# Edits to an antibody against a Sediminispirochaeta Hpt protein

The target is an Hpt protein from Sediminispirochaeta.

Target sequence: MRCMETIIHFDAAESALRLDRETLLMLLDAFFSTREDYIKPIKGAIESRDAEALRSEAHRLKGAANNLRVTKIGTLAQTLEKSSSDADPSLLLSTLEQIEVSFSAGEKELSVLKSEV

Starting antibody Fv, with its heavy (HC) and light (LC) chains each numbered sequentially: VH: EVQLQESGPSLVKPSQTLSLTCSVTGDLVSRRVWSWIRKFPGNKLEYMGYIFDEGTVAYHPSLKSRISITRDTSKNQYYLQLNSVTTEDTATYYCASLTGEVWGAGTTVTVSS VL: DIVLTQSPATLSVTPGDSVSLSCRASQSILNLLHWYQQKSHESPRLLIKYATQSLSGIPSRFSGSGSGTDFTLSINSVETEDFGMYFCQQLFKFPLTFGGGTKLEIK

Predicted starting complex, target first:
């Protein structure tokens, strides 16, 4: 089994946002539960070759992820945000696949965080 | 002491956009997570969504195609916009802190021709 | 969505009675449940946070218990100002949801 990369930097988020544990868990839960609100527009922008839409939607995901200290998703979103207008769609879709994997891994981490006292 | 006050129209026609303002006093709008909640006739409460900042919002799935929650830190306010309303959107609308320690007085909005 | 079922729907009591209001969740929500009171023509008031935590300014006759799926709000020696609606809310999983309420009324 591969070593799991940390997706949610919870202590950093708690300190930076000055939110109690339960409030931060609710924000994280909403972020992960609404992943399709980010993934679908990004995928659509890549497939339609709409560079402005891709930049805008990637910027939105980057902001939300980094604010919650879900920094791997933020970094991957930044890669999409800074991609050139003539970037290969298959490479952009590969980056989106890494985002989807990171969402799934983060959801597992969140389940563990919710169960801890 | 933190206080919340809703303002906006009491009557909206079907297909129009409902726009409400929550004015925050006693704290900065940037310091808390703020929500919109509505109470339908018959005492059913629905959590509509929340905002922490421009990049951190969440909307009830049934509303996500027509809802927007925004804030203005210079005016110390946050806002609800609900597009394409129907009579089923008739309710009392509340602004509140996310965890429910502070609520506004509520504003009743009727959607009717 | 997590469904919260409150029972009974209406509870008729005499001032001085002690009562228990039930909230049952469709799945475990740990201790992430709030209780609210709402009197006629008022906004909701937070009574109990996280199933059991009391709040400053809330009379000590209100207490909460339970975890997981079964939660109880207890009112020891009901007073006339306690009549109104009582709602539970889960804070475990988005979308956040409320129970249907219990009306506490004078017998």
């Amino acid at each position: 089994m591969r070593c799991m990369e940390t997706i949610i930097h919870f202590d950093a988020a708690e300190s930076a946002l000055r939110l109690d544990r339960e409030t931060l868990l609710m924000l994280l839960d909403a972020f992960f539960s609404t992943r399709e609100d980010y993934i679908k527009p990004i995928k659509g922008a890549i497939e339609s070759r709409d560079a402005e839409a891709l930049r805008s939607e990637a910027h939105r995901l980057k902001g939300a992820a980094n604010n919650l200290r879900v920094t791997k998703i933020g970094t991957l979103a930044q890669t999409l945000e800074k991609s050139s207008s003539d970037a290969d769609p298959s490479l952009l879709l590969s980056t989106l696949e890494q985002i989807e994997v990171s969402f799934s891994a983060g959801e597992k981490e969140l389940s563990v965080l919710k169960s801890e006292v | 002491e933190v206080q919340l006050q809703e303002s906006g129209p009491s009557l909206v026609k079907p297909s129009q956009t409902l726009s409400l303002t929550c004015s925050v006093t006693g704290d900065l709008v940037s310091r808390r997570v703020w929500s919109w909640i509505r109470k339908f006739p018959g005492n059913k409460l629905e959590y509509m969504g929340y905002i922490f900042d421009e990049g951190t919002v969440a909307y009830h799935p049934s509303l996500k195609s027509r809802i927007s929650i925004t804030r203005d830190t210079s005016k110390n306010q946050y806002y609800l916009q609900l597009n394409s309303v129907t009579t089923e959107d008739t309710a009392t609308y509340y602004c509140a802190s996310l965890t429910g320690e502070v609520w506004g007085a509520g504003t009743t909005v009727t959607v009717s021709s | 969505d997590i469904v919260l079922t409150q029972s009974p729907a209406t509870l008729s009591v005499t001032p001085g009675d002690s009562v228990s209001l039930s909230c049952r969740a469709s799945q475990s929500i740990l201790n992430l449940l709030h209780w609210y009171q709402q009197k006629s023509h008022e906004s909701p008031r937070l009574l109990i946070k996280y199933a059991t935590q009391s709040l400053s300014g809330i009379p000590s006759r209100f207490s909460g218990s339970g975890s997981g799926t079964d939660f109880t709000l207890s009112i020891n020696s009901v007073e006339t100002e306690d009549f109104g609606m009582y709602f539970c809310q889960q804070l475990f999983k988005f979308p956040l949801t409320f129970g249907g309420g219990t009306k506490l009324e004078i017998k």

All structures and binding effects here come from computation, not measurement.

## 1. HC L98F

HC Leu98, in CDR-H3, rests against the target's Met26. The L98F variant looks, in prediction, like a worse binder than the starting design. The phenylalanine keeps Met26 and reaches the target's Thr23 as well, so the contacts do not explain the loss. The edit is dropped.

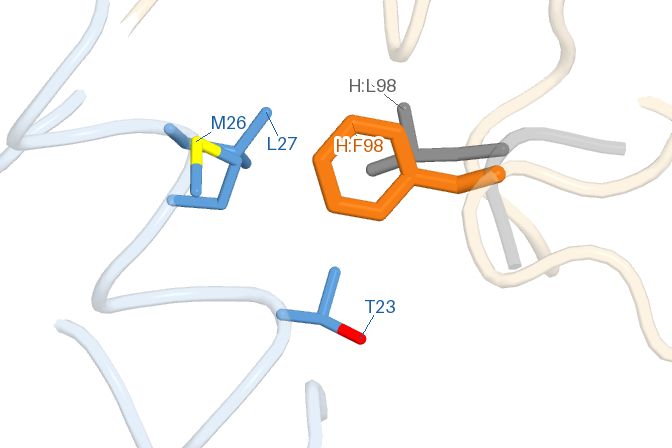
HC L98F beside Thr23, Met26 and Leu27, with the old side chain gray, the new one orange and target residues blue. Each close-up shows one of several predicted models, with close polar atoms joined by dashes; some don't hold up in repeat predictions, and the text doesn't count them.

## 2. HC Y50D

HC Tyr50, in CDR-H2, lies against Leu27 and Ala30 on a target helix. After Y50D, the binder is expected to show a large loss in affinity, and no reliable pose emerges. A short, charged side chain is probably a poor substitute for a ring on this nonpolar patch.

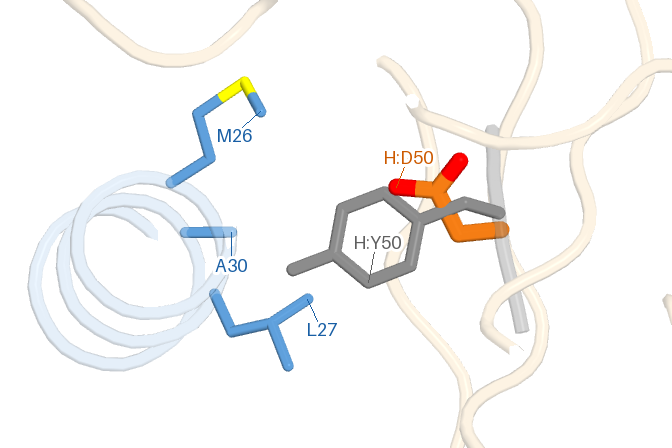
HC Y50D near target Met26, Leu27 and Ala30, with the variant laid onto the earlier pose.

## 3. HC L28S/HC G55E/LC F94P

HC Leu28 (CDR-H1) has no lasting target contact, and HC Gly55 (CDR-H2) grazes the target's Ala64. LC Phe94 (CDR-L3) covers target Ala30 and Thr34 and makes a backbone hydrogen bond to Asp29.

Checked in silico, the trio looks like a major downgrade, with no trustworthy pose. Proline lacks both the ring and the backbone NH of phenylalanine, a plausible cost, but any of the edits could contribute.

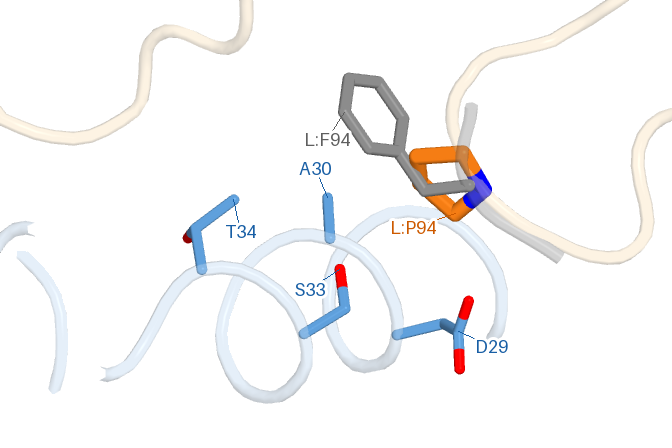
LC F94P with target Asp29, Ala30, Ser33 and Thr34.

## 4. HC V33Y/HC G55E/LC F94P

Two of those edits return with one at HC Val33, a CDR-H1 residue touching the target's Leu27. Computationally, this variant binds unfavorably compared with the starting design.

HC Tyr33 keeps Leu27, HC Glu55 hydrogen-bonds to target His59, and LC Lys49 and LC Tyr50 gain polar links to target Asp20. LC Pro94, however, retains only Ala30, and HC Tyr50 loses that residue. The new polar contacts may not repay the loosened hold on the helix.

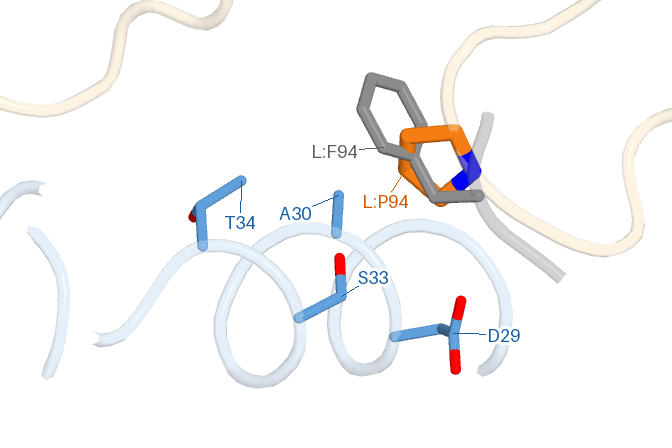
LC F94P beside target Asp29, Ala30, Ser33 and Thr34.

## 5. LC Y50N

LC Tyr50, in CDR-L2, leans on the target's Glu22. The predicted call for Y50N is no difference. Asparagine hydrogen-bonds to Glu22 instead, while HC Val33 picks up target Leu19 and HC Leu98 picks up Thr23. This polar spot seems to accept either kind of contact. The starting design stays.

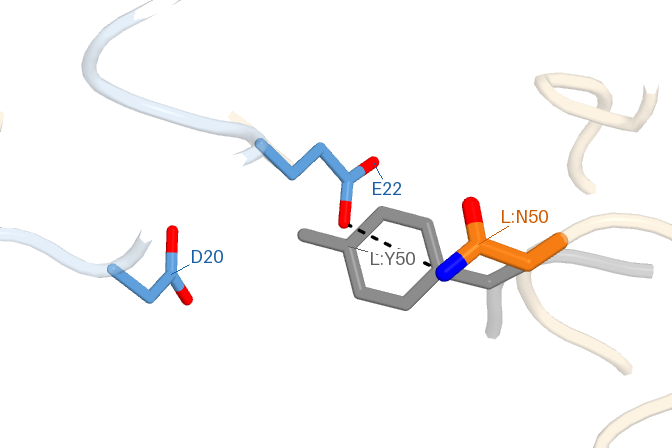
LC Y50N with target Asp20 and Glu22.

## 6. HC Y50R

Arginine now replaces HC Tyr50, the ring over target Leu27 and Ala30. The Y50R variant looks like a far worse binder in the model, which finds no dependable pose. Charges of both signs have fared badly here, suggesting that the patch needs a broad, uncharged partner.

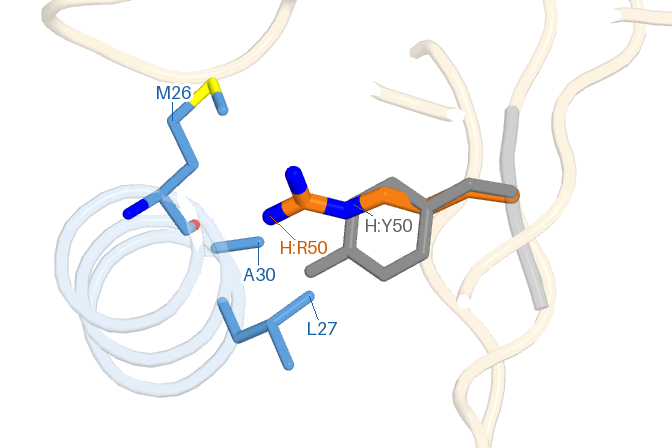
HC Y50R near target Met26, Leu27 and Ala30, with the variant laid onto the earlier pose.

## 7. HC F52P

HC Phe52, in CDR-H2, contacts the target's Leu17. After F52P, affinity is predicted to fall sharply. The pose shifts, the proline makes no stable contact, and neighboring HC Asp53 loses its hydrogen bond to target Asn67. Proline removes a hydrophobic contact and may also reshape the loop.

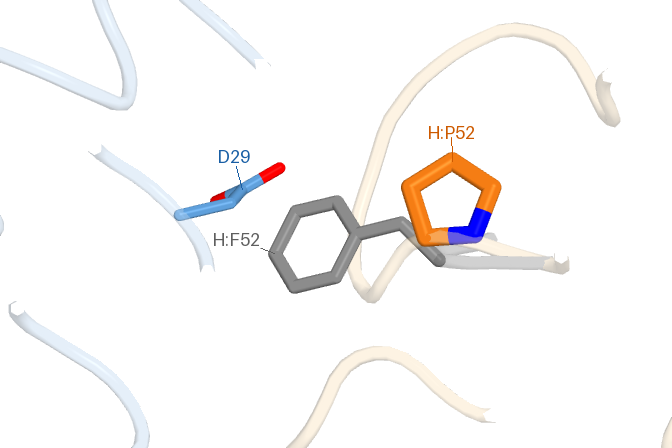
HC F52P with target Asp29, the old binder laid onto the new pose.

## 8. HC Y50W

Tryptophan takes the place of HC Tyr50 against target Leu27 and Ala30. Checked in silico, Y50W looks like an upgrade and becomes the best design so far.

The indole keeps both contacts and extends to target Met26. HC Thr99 also gains Met26 as LC Leu96 loses it, and LC Phe94 settles against target Asp29. The larger ring probably covers more of the helix's nonpolar face.

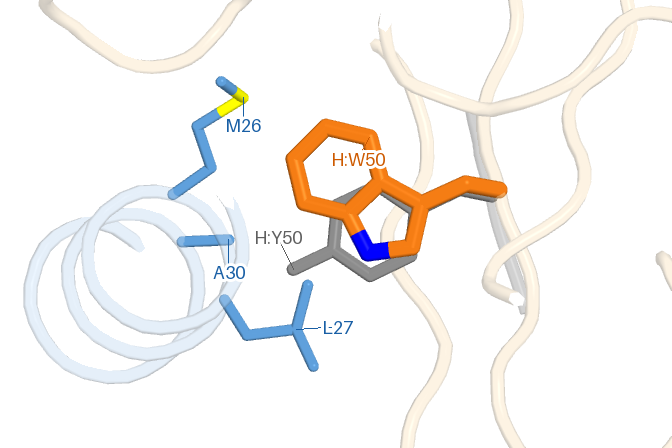
HC Y50W with target Met26, Leu27 and Ala30.

## 9. HC W50Y/HC A58S

HC Trp50 spans target Met26, Leu27 and Ala30, and HC Ala58 (CDR-H2) just brushes Ala30. Computationally, the pair of edits binds very unfavorably compared with the best design so far.

Tyrosine gives up Met26, and serine still only brushes Ala30. The drop seems larger than reversal alone would give, so a hydroxyl at HC 58 may add a cost, though it is not tested separately.

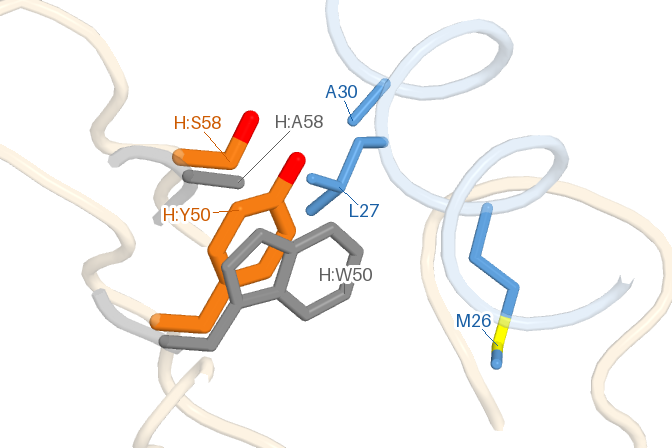
HC W50Y/HC A58S with target Met26, Leu27 and Ala30.

## 10. LC N31H/LC L91F/LC K93S

LC Asn31 (CDR-L1) has no persistent target contact. In CDR-L3, LC Leu91 touches the target's Met26, and LC Lys93 sits near the like-charged target Lys114. The computed call is better, and all three edits join HC Trp50 in the best design so far.

LC His31 reaches target Val117, LC Phe91 spans Glu22 and Met26, and LC Ser93 makes only glancing contacts. LC Leu96 regains Met26, while HC Leu98 and HC Thr99 lose it. Wider packing and relief of charge repulsion are both plausible, but their shares cannot be separated.

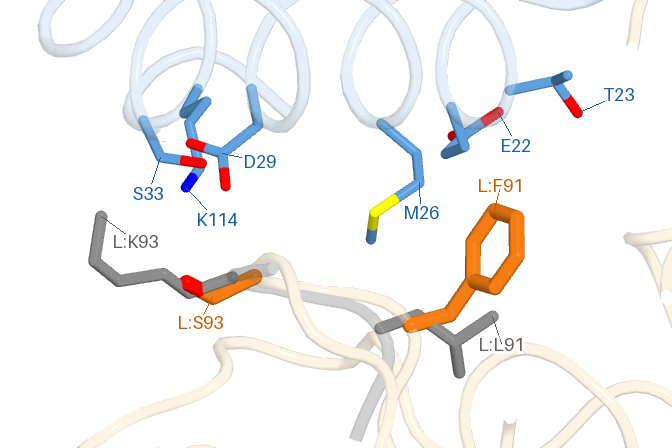
LC K93S/LC L91F with target Glu22, Thr23, Met26, Asp29, Ser33 and Lys114.

## 11. HC T56N/HC L98F

HC Thr56, in CDR-H2, touches target Leu27 and hydrogen-bonds to Asn67, while HC Leu98 now only skims Thr23 and Leu27. This variant looks, in prediction, like neither a better nor a worse binder than the best design so far, and is not kept.

HC Asn56 trades its contacts for target Leu68. HC Phe98 meets Thr23, Met26 and Leu27, while HC Trp50 loses Leu27. Gains and losses may simply cancel.

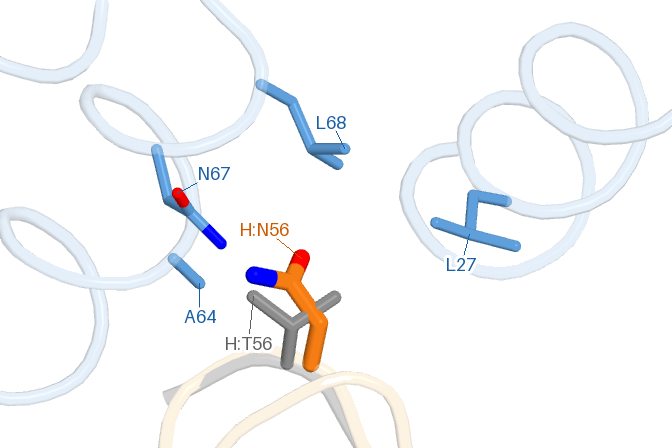
HC T56N with target Leu27, Ala64, Asn67 and Leu68.

## 12. HC W50Y/HC D53G/LC F91L

Here HC Trp50 covers target Leu27 and Ala30, HC Asp53 grazes Asn67, and LC Phe91 covers Glu22 and Met26. After these edits, the binder is expected to lose much affinity.

HC Tyr50 keeps only Leu27, LC Leu91 hardly reaches Met26, and HC Gly53 has no lasting contact. HC Val33 and HC Thr56 lose their holds, although HC Phe52 gains target Asn67 and Leu68. Shrinking two side chains on the same helix is a likely cause, leaving the glycine's effect unknown.

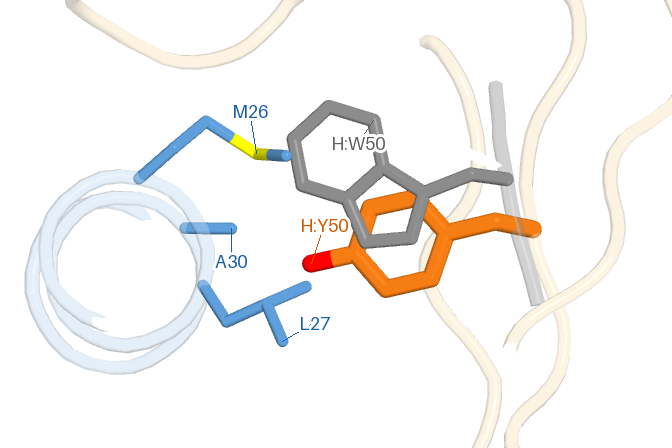
HC W50Y with target Met26, Leu27 and Ala30.

## 13. HC D53G/HC E54A

Of these two acidic CDR-H2 residues, HC Asp53 grazes the target's Asn67 and HC Glu54 makes no regular contact. Checked in silico, the pair of edits looks like an upgrade, and both are carried forward.

The new residues scarcely touch Asn67, but their neighbors change. HC Phe52 gains target Asn67 and Leu68, and HC Thr56 moves from Leu27 to Ala64. Small, neutral residues may let the loop settle closer to this second helix, though neither edit can be credited alone.

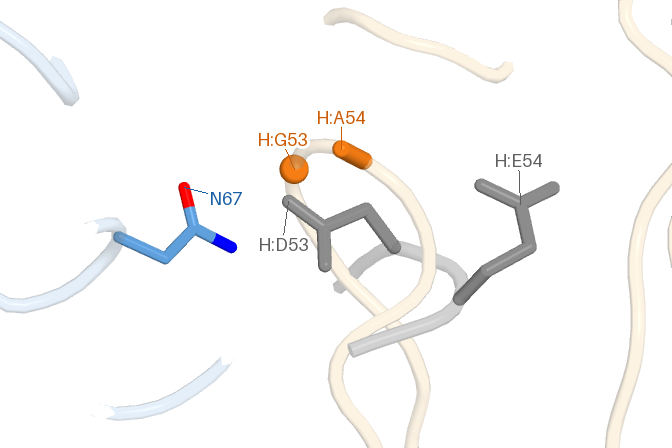
HC D53G/HC E54A with target Asn67.

## 14. HC G53D/LC F94P

HC Gly53 lightly touches target Asn67. LC Phe94 lies across Asp29, Ala30 and Thr34, with its backbone hydrogen bond to Asp29. Computationally, this variant binds very unfavorably compared with the best design so far.

Proline gains Met26 but loses Thr34 and the hydrogen bond. The aspartate adds no firm contact, and HC Thr56 leaves target Ala64. Either edit may contribute, but every variant with LC Pro94 has ranked lower.

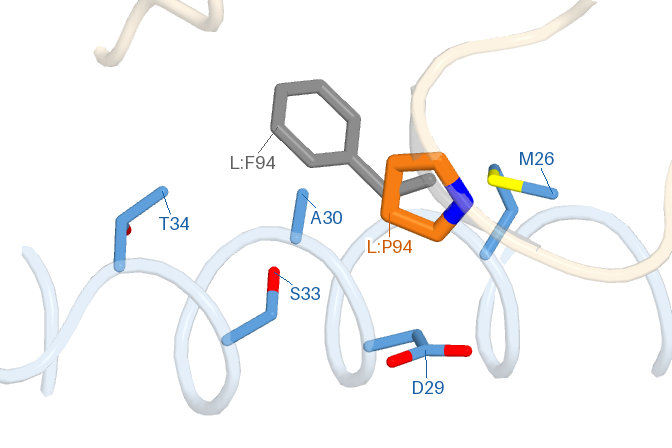
LC F94P with target Met26, Asp29, Ala30, Ser33 and Thr34.

## 15. HC T56Q/HC T99V/LC F91P

HC Thr56 touches target Ala64 and hydrogen-bonds to Asn67, HC Thr99 (CDR-H3) skims Thr23, and LC Phe91 covers Thr23 and Met26. The predicted call is worse.

HC Gln56 keeps its partners and adds a hydrogen bond to the backbone of target Gly63, while HC Val99 stays peripheral. LC Pro91 hardly reaches the helix, and HC Phe52 loses target Leu17 and Asn67. The lost packing probably outweighs the added bond.

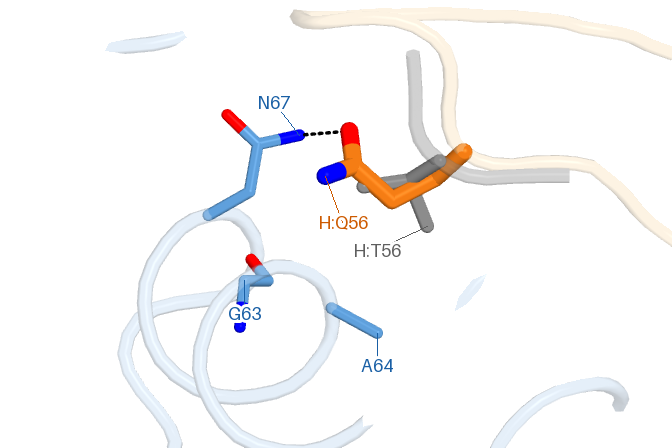
HC T56Q with target Gly63, Ala64 and Asn67.

## 16. LC F94M

LC Phe94, the ring over target Asp29, Ala30 and Thr34, changes alone. The F94M variant looks like a far worse binder in the model.

Methionine touches Met26 and Ala30 but loses Thr34 and Asp29, hydrogen bond included. HC Trp50 loses Met26, and HC Thr56 loses Ala64 and its bond to Asn67. Since methionine is nonpolar and has a backbone NH, the ring's shape itself appears to matter.

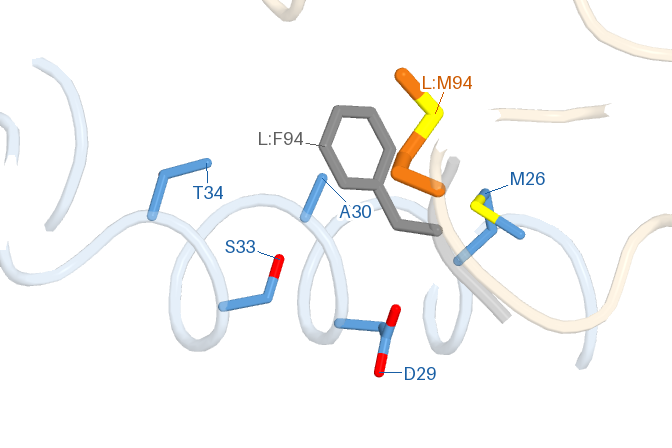
LC F94M with target Met26, Asp29, Ala30, Ser33 and Thr34.

## 17. LC S93L/LC L96F

In CDR-L3, LC Ser93 skims target Met26, Asp29 and Lys114, and LC Leu96 rests on Met26. After both are enlarged, a large loss in affinity is predicted.

LC Leu93 makes only slight contacts, and LC Phe96 keeps Met26. HC Trp50 loses Met26, LC Phe91 loses Thr23, and LC Leu32 loses target Val117. The added bulk may crowd neighbors out of place.

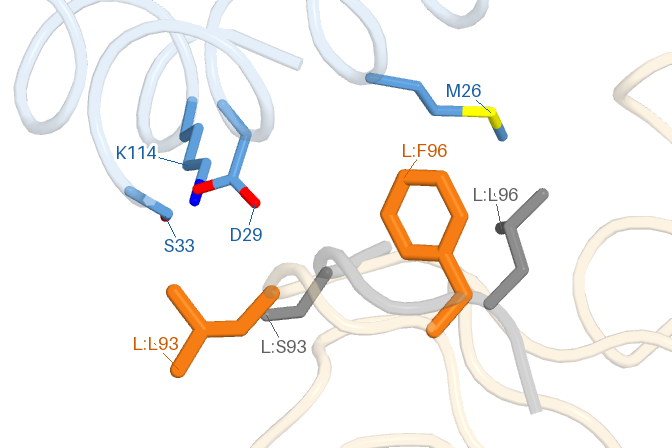
LC S93L/LC L96F with target Met26, Asp29, Ser33 and Lys114.

## 18. HC V33F/HC F52L

HC Val33 touches target Leu27, while HC Phe52 bridges Leu17, Leu27, Asn67 and Leu68. Checked in silico, moving the ring between these positions looks like a downgrade.

HC Phe33 reaches Leu17, Leu19 and Leu27, but HC Leu52 keeps only Leu27, and HC Thr56 loses its bond to Asn67. A ring at HC 33 apparently cannot replace the link to the helix bearing Asn67.

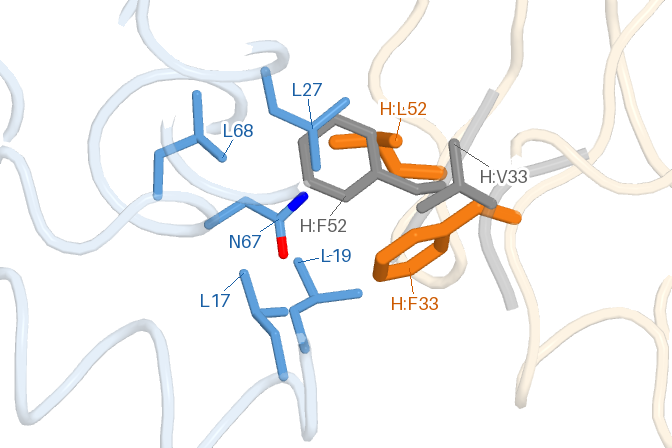
HC F52L/HC V33F with target Leu17, Leu19, Leu27, Asn67 and Leu68.

## What the predictions favor

The best design overall is variant 13, carrying HC Y50W/D53G/E54A and LC N31H/L91F/K93S. It is predicted to bind far better than the starting design, with a confidently modelled interface.

Final sequences: VH: EVQLQESGPSLVKPSQTLSLTCSVTGDLVSRRVWSWIRKFPGNKLEYMGWIFGAGTVAYHPSLKSRISITRDTSKNQYYLQLNSVTTEDTATYYCASLTGEVWGAGTTVTVSS VL: DIVLTQSPATLSVTPGDSVSLSCRASQSILHLLHWYQQKSHESPRLLIKYATQSLSGIPSRFSGSGSGTDFTLSINSVETEDFGMYFCQQFFSFPLTFGGGTKLEIK

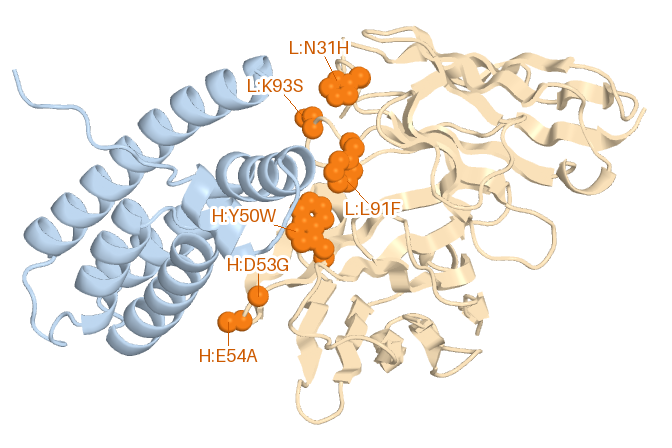
The whole final complex, with the target pale blue, the binder pale orange and side chains that differ from the start as orange spheres.

The predictions favor aromatic cover along the target helix from Glu22 to Thr34: tryptophan at HC 50 over Met26, Leu27 and Ala30, phenylalanine at LC 91 over Thr23 and Met26, and phenylalanine at LC 94 over Asp29, Ala30 and Thr34. Smaller nonpolar residues, HC Val33 and LC Leu96, fill in beside them.

HC Phe52 links this patch to target Leu17, Asn67 and Leu68. The favored loop is small and neutral at HC 53 and 54, with a hydrogen bond from HC Thr56 to Asn67. At the edges, LC His31 and its neighbors meet target Val117, LC Phe92 holds Lys114 beside a small, uncharged LC Ser93, and HC Lys64 pairs with Asp37. LC 50 accepts tyrosine or asparagine.

The predictions disfavor charge at HC 50, proline at HC 52, and loss of the ring at LC 94. Variants that shrink LC 91 or enlarge LC 93 and 96 also fare poorly, although those edits are seen only in combination. Extra contacts alone do not assure a predicted gain, especially when they come at the expense of the central aromatic packing.